Scientist: The target is the MD-2-related lipid-recognition domain-containing protein of Polypedilum vanderplanki. Our nanobody is modelled against a strand edge and the hydrophobic surface beside it.

Target: MSRWHLIFELFFLNLVFAKKAIFFYQKPQLNFDKNFLNISCDFSIYENGTKENPIEVLPEINAVFFKDVNIFTGSFSVTDVNSGQILIEQQFNICSWTKKSIFGYFLRPIIDLIENSSNFKIQCPFKKDKLMKIKQFDLKRFPFANFLPANKKRAVKITFNQGQKREEIICLVFYYMKVEINE

Starting nanobody: QVQLQESGGGLVQTGGSLRLSCKASGRTFSSYTFAWSRQAPGKQREFVASISGIDGSPYYSGSVKGRFTVSRDNAKETVYLQMNDLKPEDSAVYYCAAAGTFLLLVSNELYSYWGRGTQVTVSS

Backbone model:
Amino acid sequence: MSRWHLIFELFFLNLVFAKKAIFFYQKPQLNFDKNFLNISCDFSIYENGTKENPIEVLPEINAVFFKDVNIFTGSFSVTDVNSGQILIEQQFNICSWTKKSIFGYFLRPIIDLIENSSNFKIQCPFKKDKLMKIKQFDLKRFPFANFLPANKKRAVKITFNQGQKREEIICLVFYYMKVEINE
Amino acid sequence: QVQLQESGGGLVQTGGSLRLSCKASGRTFSSYTFAWSRQAPGKQREFVASISGIDGSPYYSGSVKGRFTVSRDNAKETVYLQMNDLKPEDSAVYYCAAAGTFLLLVSNELYSYWGRGTQVTVSS
């Protein structure tokens, strides 16, 4: 699958982007509740044989829950690192993403992106002792990557919570910068 | 593209309540994220609250959290701001804003469409 095909499926921009942009990522910081799950996120950086064209990082994520997850929620936020200003703060109920609803319908492209990169479907409940693997997930496919202005260092915080009291079980923090190339 | 019309402003006593409405016309309402911001004379526009297009999740600034509630009615294409326990420092022109994304945006500069505003005055 070509890069341009993946970009065309980027959420509801309804546009084919031919703009040149480079995304720089830092290795994520991953914290998780070892009593509830095991999870790893491994980034590999491959250069395209030149210093001017670095290869983008496509992480591999592996997770196993030690208990069934019947209620699964999360949040993500995007912050401008220099000013500390929060730009995006979105909460979501992962179980409701798979339901036939107006909001679930709008999320379908994101759900499909994740499921096409993984060995599982996003479907509650998430059963204990099942290996969940996401291969080569392209972070640029998230809606915020192209919406936010370029040339600013951003911090992304993603949390996942289980149960009615929203007990945090996963916290992922990473940094990126989008650099647009003027022609 | 999207036109926004605020209503429901007025004069209210300290401790009172008001409900603001923002009628949106134009493109697809349900995929848009909406916000309320306010501007008092001589001050910068202050972000108040936003509500996502994805699942109706709200976000509140610290100055209004617990007192204000943002909501949306997709069938009526209307966003509401319920303001309770109003204080004189809540007096301002209140603006409705929209962005063509379902993401919950919590910063004024990310909103592309703005209404003309409605005045809220809270008397002592």
């Amino acid at each position: 699958m070509s890069r341009w095909h993946l970009i065309f499926e980027l959420f509801f921009l309804n546009l084919v982007f031919a703009k040149k942009a480079i995304f720089f990522y830092q290795k994520p910081q991953l914290n998780f509740d070892k009593n509830f799950l095991n999870i790893s996120c491994d980034f590999s950086i491959y250069e395209n044989g030149t210093k001017e064209n670095p290869i983008e990082v496509l992480p591999e994520i592996n997770a196993v829950f030690f208990k069934d997850v019947n209620i699964f929620t999360g949040s993500f936020s995007v912050t401008d690192v220099n000013s500390g200003q929060i730009l995006i703060e979105q909460q979501f109920n992962i179980c409701s993403w798979t339901k036939k609803s107006i909001f679930g319908y709008f999320l379908r492209p994101i759900i499909d992106l994740i499921e096409n990169s993984s060995n599982f479907k996003i479907q509650c409940p998430f059963k204990k002792d099942k290996l969940m693997k996401i291969k080569q997930f392209d972070l640029k496919r998230f809606p915020f990557a192209n919406f936010l202005p370029a040339n600013k260092k951003r911090a992304v915080k993603i949390t996942f919570n289980q149960g009615q009291k929203r007990e945090e079980i996963i916290c992922l923090v990473f940094y990126y910068m989008k650099v647009e190339i003027n022609e | 593209q999207v036109q926004l019309q605020e209503s429901g402003g007025g004069l209210v006593q300290t401790g009172g309540s008001l409900r603001l409405s923002c009628k949106a016309s134009g493109r697809t309402f349900s995929s848009y994220t909406f916000a309320w911001s306010r501007q008092a004379p001589g001050k910068q526009r202050e972000f108040v609250a936003s509500i996502s297009g994805i699942d109706g999740s709200p976000y509140y600034s610290g100055s209004v959290k617990g007192r204000f509630t943002v909501s949306r009615d997709n069938a009526k294409e209307t966003v509401y701001l319920q303001m309770n326990d109003l204080k004189p420092e809540d007096s301002a022109v209140y603006y409705c804003a929209a962005a063509g994304t379902f993401l919950l945006l919590v910063s004024n500069e990310l909103y592309s469409y703005w209404g003309r505003g409605t005045q809220v005055t809270v008397s002592s």

Colleague: Every structure and binding effect here comes from computation rather than measurement. Numbering is sequential along each chain, not by antibody convention. All replacements are in the nanobody, and each design builds on the parent, the best so far.

Scientist: Leu104 in CDR3 touches target Glu89 and Gln90 and hydrogen-bonds to both through its backbone. What does L104A do?

Colleague: Predicted affinity falls, and no reliable pose emerges. Alanine can make the same backbone bonds, so leucine's side chain probably helps hold them in place.

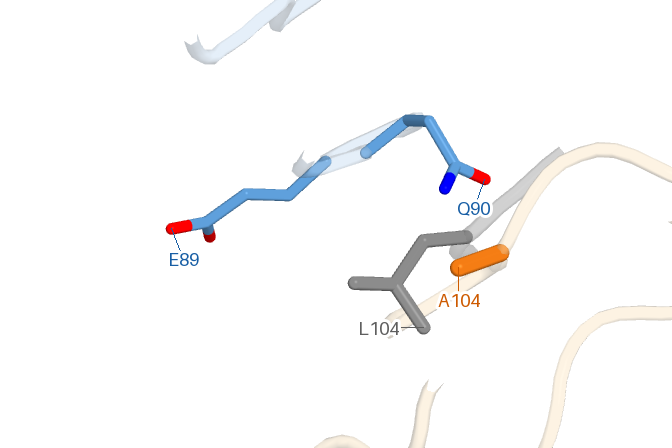
L104A beside target Glu89 and Gln90, with the old side chain gray, the new orange and the target blue. The close-ups each come from a single predicted structure, whose polar contacts are dashed; the text goes by what most predictions agree on, which may be fewer bonds.

Scientist: And L105V with L110R? Both leucines touch target Phe147, the first also Ile88, the second Leu87 and Leu148.

Colleague: They are predicted to impair binding severely, leaving the placement uncertain. A shorter side chain and a charge may both suit this hydrophobic patch poorly.

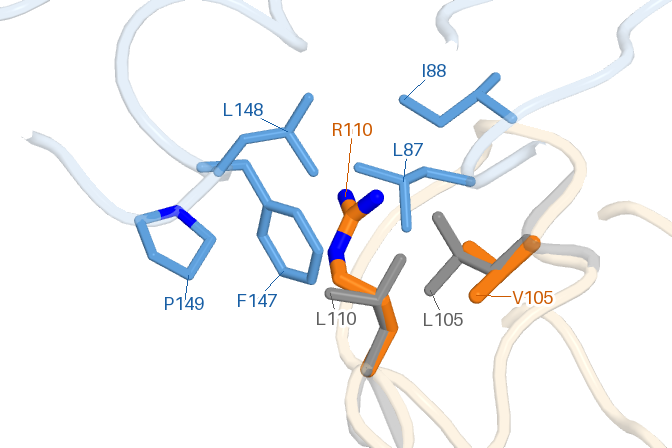
L105V and L110R, overlaid on the parent's pose, near target Leu87, Ile88 and Phe147.

Scientist: What about D55M, S57L, L105W and V106L? In CDR2, Asp55 touches target Phe103 and Ser57 grazes Gln90 and Gln91. Leu105 sits in that patch, while Val106 lies against target Ile86 and pairs backbones with Leu87.

Colleague: Predicted affinity falls sharply, without a dependable pose. Larger side chains might crowd the strand edge, but no single replacement can be blamed.

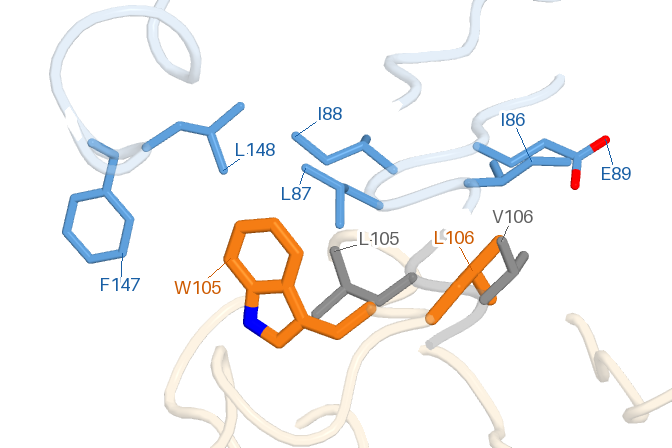
L105W and V106L near target Ile86, Leu87, Ile88 and Phe147.

Scientist: Thr101 in CDR3 rests on target Phe147. How does T101F fare?

Colleague: Predicted affinity rises, making this the parent. Phe101 reaches target Pro143, Phe144 and Phe147, probably burying more hydrophobic surface. Binder Leu103 trades target Phe144 for Gln90, to which Ser57 now hydrogen-bonds.

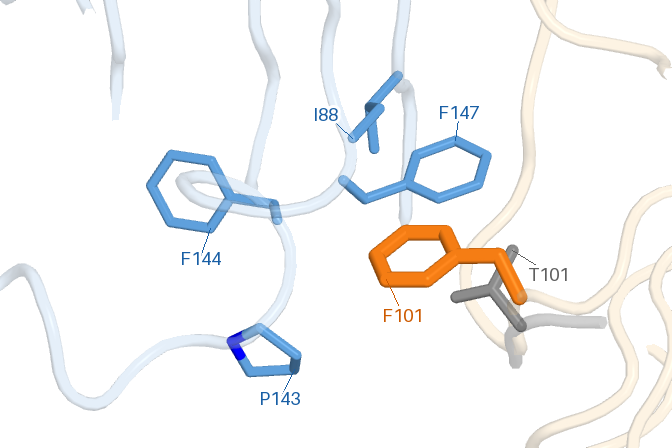
T101F beside target Pro143, Phe144 and Phe147.

Scientist: Now S31R, I54L, P58T and A99Q? Ser31 in CDR1 touches target Phe106, Ile54 touches Leu107, Pro58 has no lasting contact, and Ala99 grazes Phe147.

Colleague: Together they are predicted to improve binding, and all carry forward. Arg31 keeps target Phe106, Leu54 adds Gln90, Gln99 settles against Phe147, and Thr58 stays free. The added packing may explain the gain.

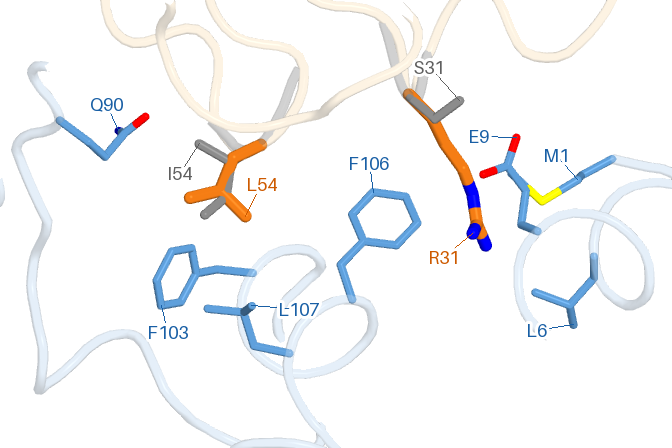
I54L and S31R near target Gln90, Phe106 and Leu107, with the old binder overlaid on the new pose.

Scientist: What of R27N, R31M, L54V and L104Y? Arg27 in CDR1 lacks a stable partner. Arg31 meets target Phe106, Leu54 meets Gln90 and Leu107, and Leu104 pairs with Glu89.

Colleague: Predicted affinity falls steeply, and the model cannot place the nanobody reliably. Losing Leu104 is a plausible contributor, given the alanine result.

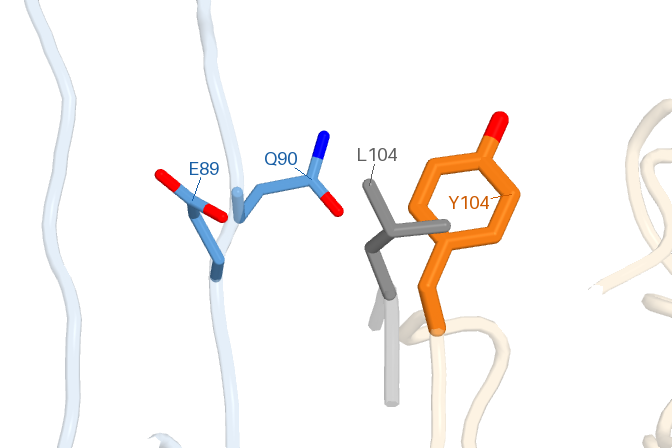
L104Y beside target Glu89 and Gln90.

Scientist: Suppose R27G accompanies F101L, changing that free arginine and the ring on target Pro143, Phe144 and Phe147?

Colleague: That is predicted to impair binding. Leu101 keeps only target Phe147, while binder Phe102 loses Pro143 and Leu105 loses Phe147. The ring seems to support its neighbours' packing too.

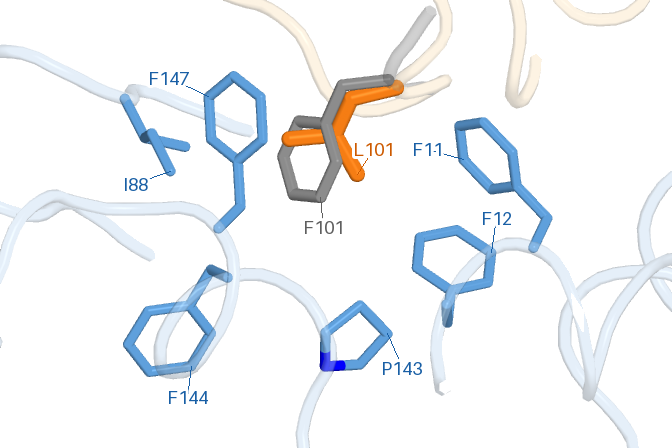
F101L near target Pro143, Phe144 and Phe147.

Scientist: Binder Leu103 lies against target Ile88 and Gln90. What happens with L103F?

Colleague: Predicted affinity falls. The ring adds target Phe76, but binder Phe102 loses Pro143, suggesting that the extra bulk disturbs the loop.

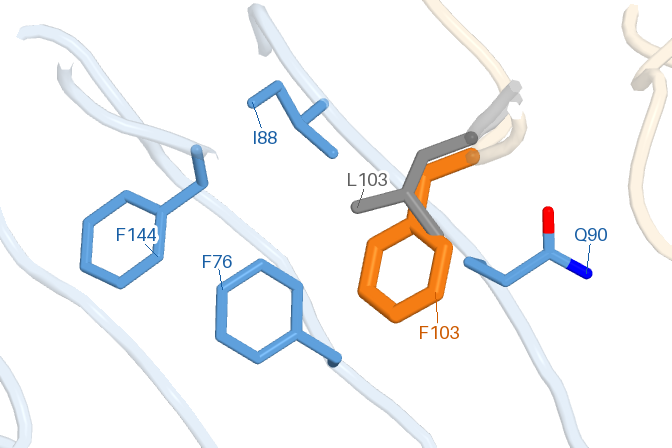
L103F among target Phe76, Ile88 and Gln90.

Scientist: Consider L54Y, D55N, Y59W and F102L. Leu54 touches target Gln90 and Leu107, Asp55 now hydrogen-bonds to Gln90, Tyr59 touches Glu89, and Phe102 touches Pro143.

Colleague: The design is predicted to impair binding. Tyr54 adds target Phe103, Asn55 keeps its bond, and Trp59 gains one to Glu89. Leu102 leaves Pro143 for target Phe103 and Phe106, a shift that may outweigh those additions.

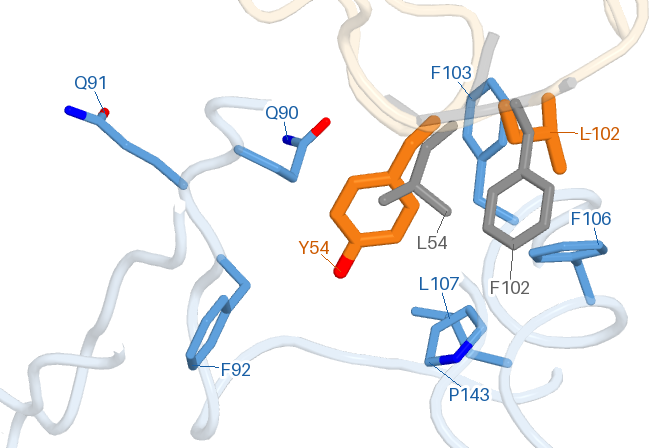
L54Y and F102L near target Gln90, Phe103, Phe106 and Pro143.

Scientist: And F101G alone, removing the ring from target Pro143, Phe144 and Phe147?

Colleague: Predicted affinity falls greatly, with no trustworthy pose. Glycine presumably leaves that surface uncovered and loosens CDR3.

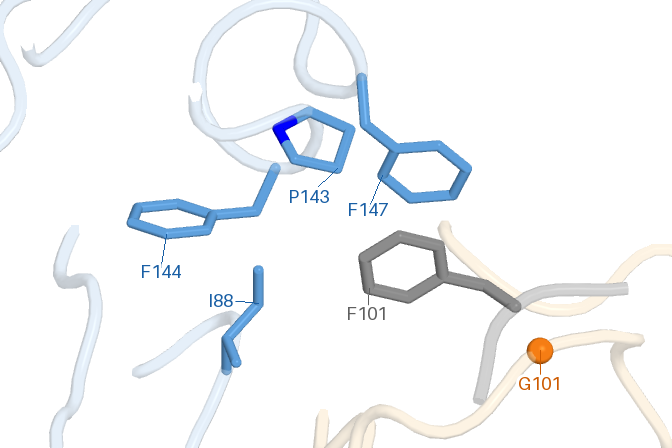
F101G beside target Pro143, Phe144 and Phe147.

Scientist: How about G53A with G100E? Gly53 in CDR2 just brushes target Phe106, and Gly100 in CDR3 has no regular contact.

Colleague: Predicted affinity rises, and this design becomes the parent. Ala53 rests on target Phe106, while Glu100 finds no steady partner. Binder Arg31, Phe102 and Leu103 gain target Tyr105, Phe106 and Phe76, respectively. The methyl may fill a gap, or replacing glycines may steady the loops.

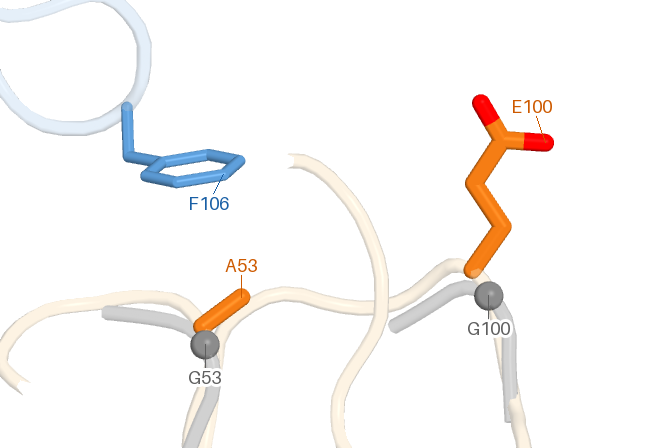
G53A and G100E with target Phe106.

Scientist: What do F101M and L103K do? Phe101 covers the target's Pro143 patch, and Leu103 touches Phe76, Ile88 and Gln90.

Colleague: They are predicted to impair binding heavily, and the pose is unresolved. Burying lysine's charge is probably costly, as is losing the ring.

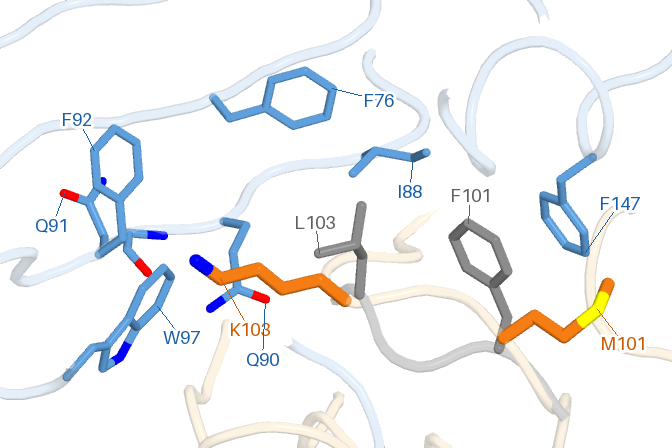
F101M and L103K, overlaid on the parent's pose, near target Phe76, Ile88 and Phe147.

Scientist: Take R31M, L54M, L104R and L110R. Arg31 touches target Tyr105, and Leu54 now meets Gln90, Trp97, Phe106 and Leu107. Leu104 pairs with target Glu89, and Leu110 covers Leu87, Phe147 and Leu148.

Colleague: Predicted affinity falls far below the parent's, with no clear pose. Arginine might attract target Glu89, but losing the two CDR3 leucines plausibly costs more.

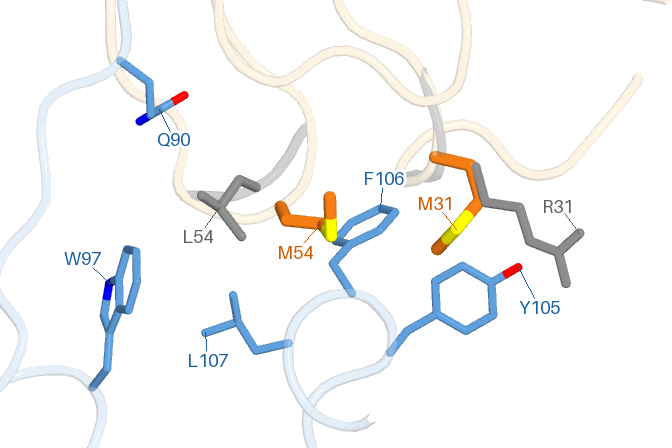
L54M and R31M, overlaid on the parent's pose, near target Trp97, Tyr105 and Phe106.

Scientist: And Y59H, F101I, S107T and L110Y? Tyr59 touches target Glu89, Ser107 hydrogen-bonds to Gln85 and touches Leu87, and Phe101 and Leu110 share target Phe147.

Colleague: Predicted affinity falls sharply. Thr107 keeps serine's contacts, and target Arg154 gains a hydrogen bond from Tyr110 and a salt bridge from binder Glu109. However, His59 only grazes Glu89, and Ile101 misses Pro143 and Phe144. The new polar bonds apparently cannot repay the lost packing.

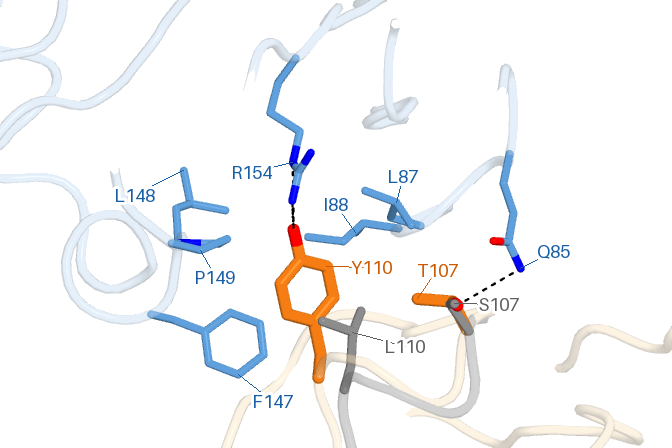
L110Y and S107T near target Gln85, Leu87, Phe147 and Arg154.

Scientist: What about L54T with F101Y, changing the leucine by target Trp97 and Leu107 and the ring on the Pro143 patch?

Colleague: The pair is predicted to impair binding greatly. Thr54 retains only target Phe106, and Asp55 loses its Gln90 bond. Tyr101 hydrogen-bonds to the target's Phe144 backbone but packs against Phe147 alone. Both sites may disfavor a hydroxyl.

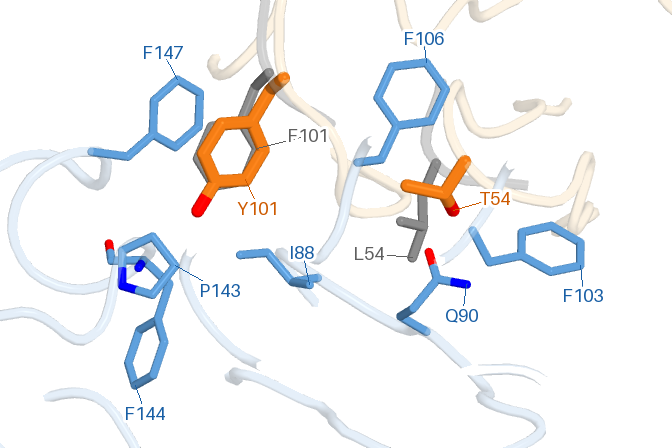
L54T and F101Y near target Phe106, Phe144 and Phe147.

Scientist: And L54V with D55G, replacing that same leucine and the aspartate bonded to target Gln90?

Colleague: Predicted affinity falls steeply. Val54 touches target Phe103 and Phe106 but misses Gln90, Trp97 and Leu107, while Gly55 merely brushes Phe103. Both probably lack the necessary reach.

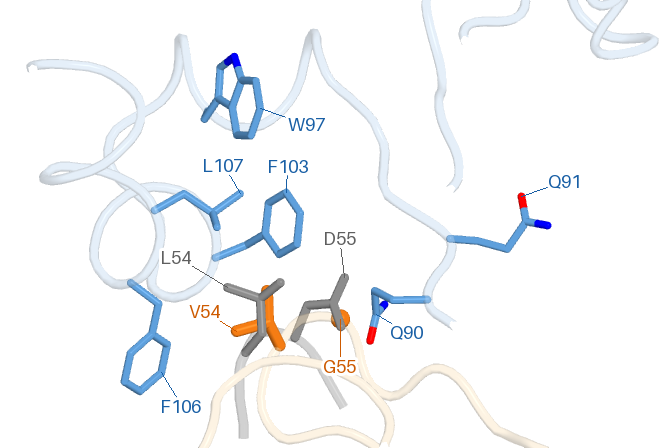
L54V and D55G near target Gln90, Trp97, Phe103 and Phe106.

Scientist: How do D55T and S107T fare? The old residues hydrogen-bond to target Gln90 and Gln85, respectively.

Colleague: They are predicted to impair binding. Thr107 keeps its bond, but Thr55 trades Gln90 for target Phe103, and binder Arg31 loses Tyr105. That makes position 55 the likelier cause.

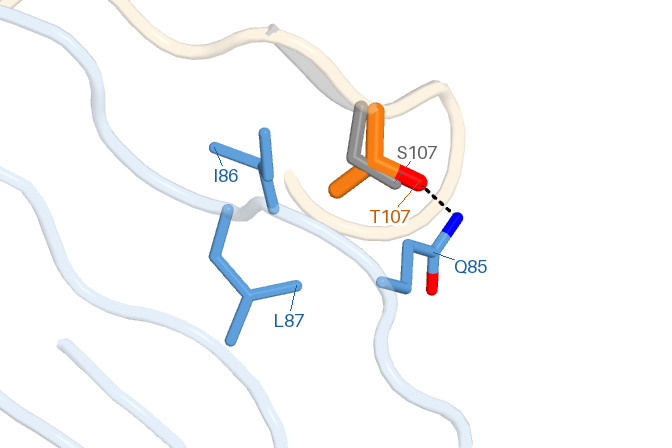
S107T beside target Gln85, Ile86 and Leu87.

Scientist: Which design is best overall?

Colleague: The parent carrying S31R, G53A, I54L, P58T, A99Q, G100E and T101F. Its predicted affinity is far above the start's, and its interface is modelled with confidence.

Its sequence: QVQLQESGGGLVQTGGSLRLSCKASGRTFSRYTFAWSRQAPGKQREFVASISALDGSTYYSGSVKGRFTVSRDNAKETVYLQMNDLKPEDSAVYYCAAQEFFLLLVSNELYSYWGRGTQVTVSS

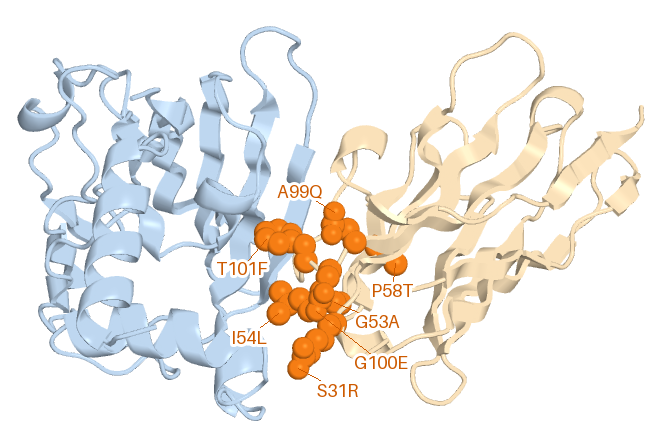
The final complex, with the target pale blue, the binder pale orange and side chains changed from the start as orange spheres.

Scientist: So what does this target want from a binder?

Colleague: The predictions favor a CDR3 whose Leu104 and Val106 pair backbones with target Glu89 and Leu87, surrounded by fitted hydrophobic side chains. Single replacements support phenylalanine at 101, over target Pro143, Phe144 and Phe147, and leucine at 103 and 104.

Combined replacements suggest, less firmly, keeping Phe102, Leu105 and Leu110 in CDR3. In CDR2, they favor Ala53 and Leu54 against target Phe106, with Asp55 bonding to Gln90. They argue against putting charges in place of the CDR3 leucines, shortening the hydrophobic anchors, or adding bulk or hydrogen bonds at the expense of existing packing.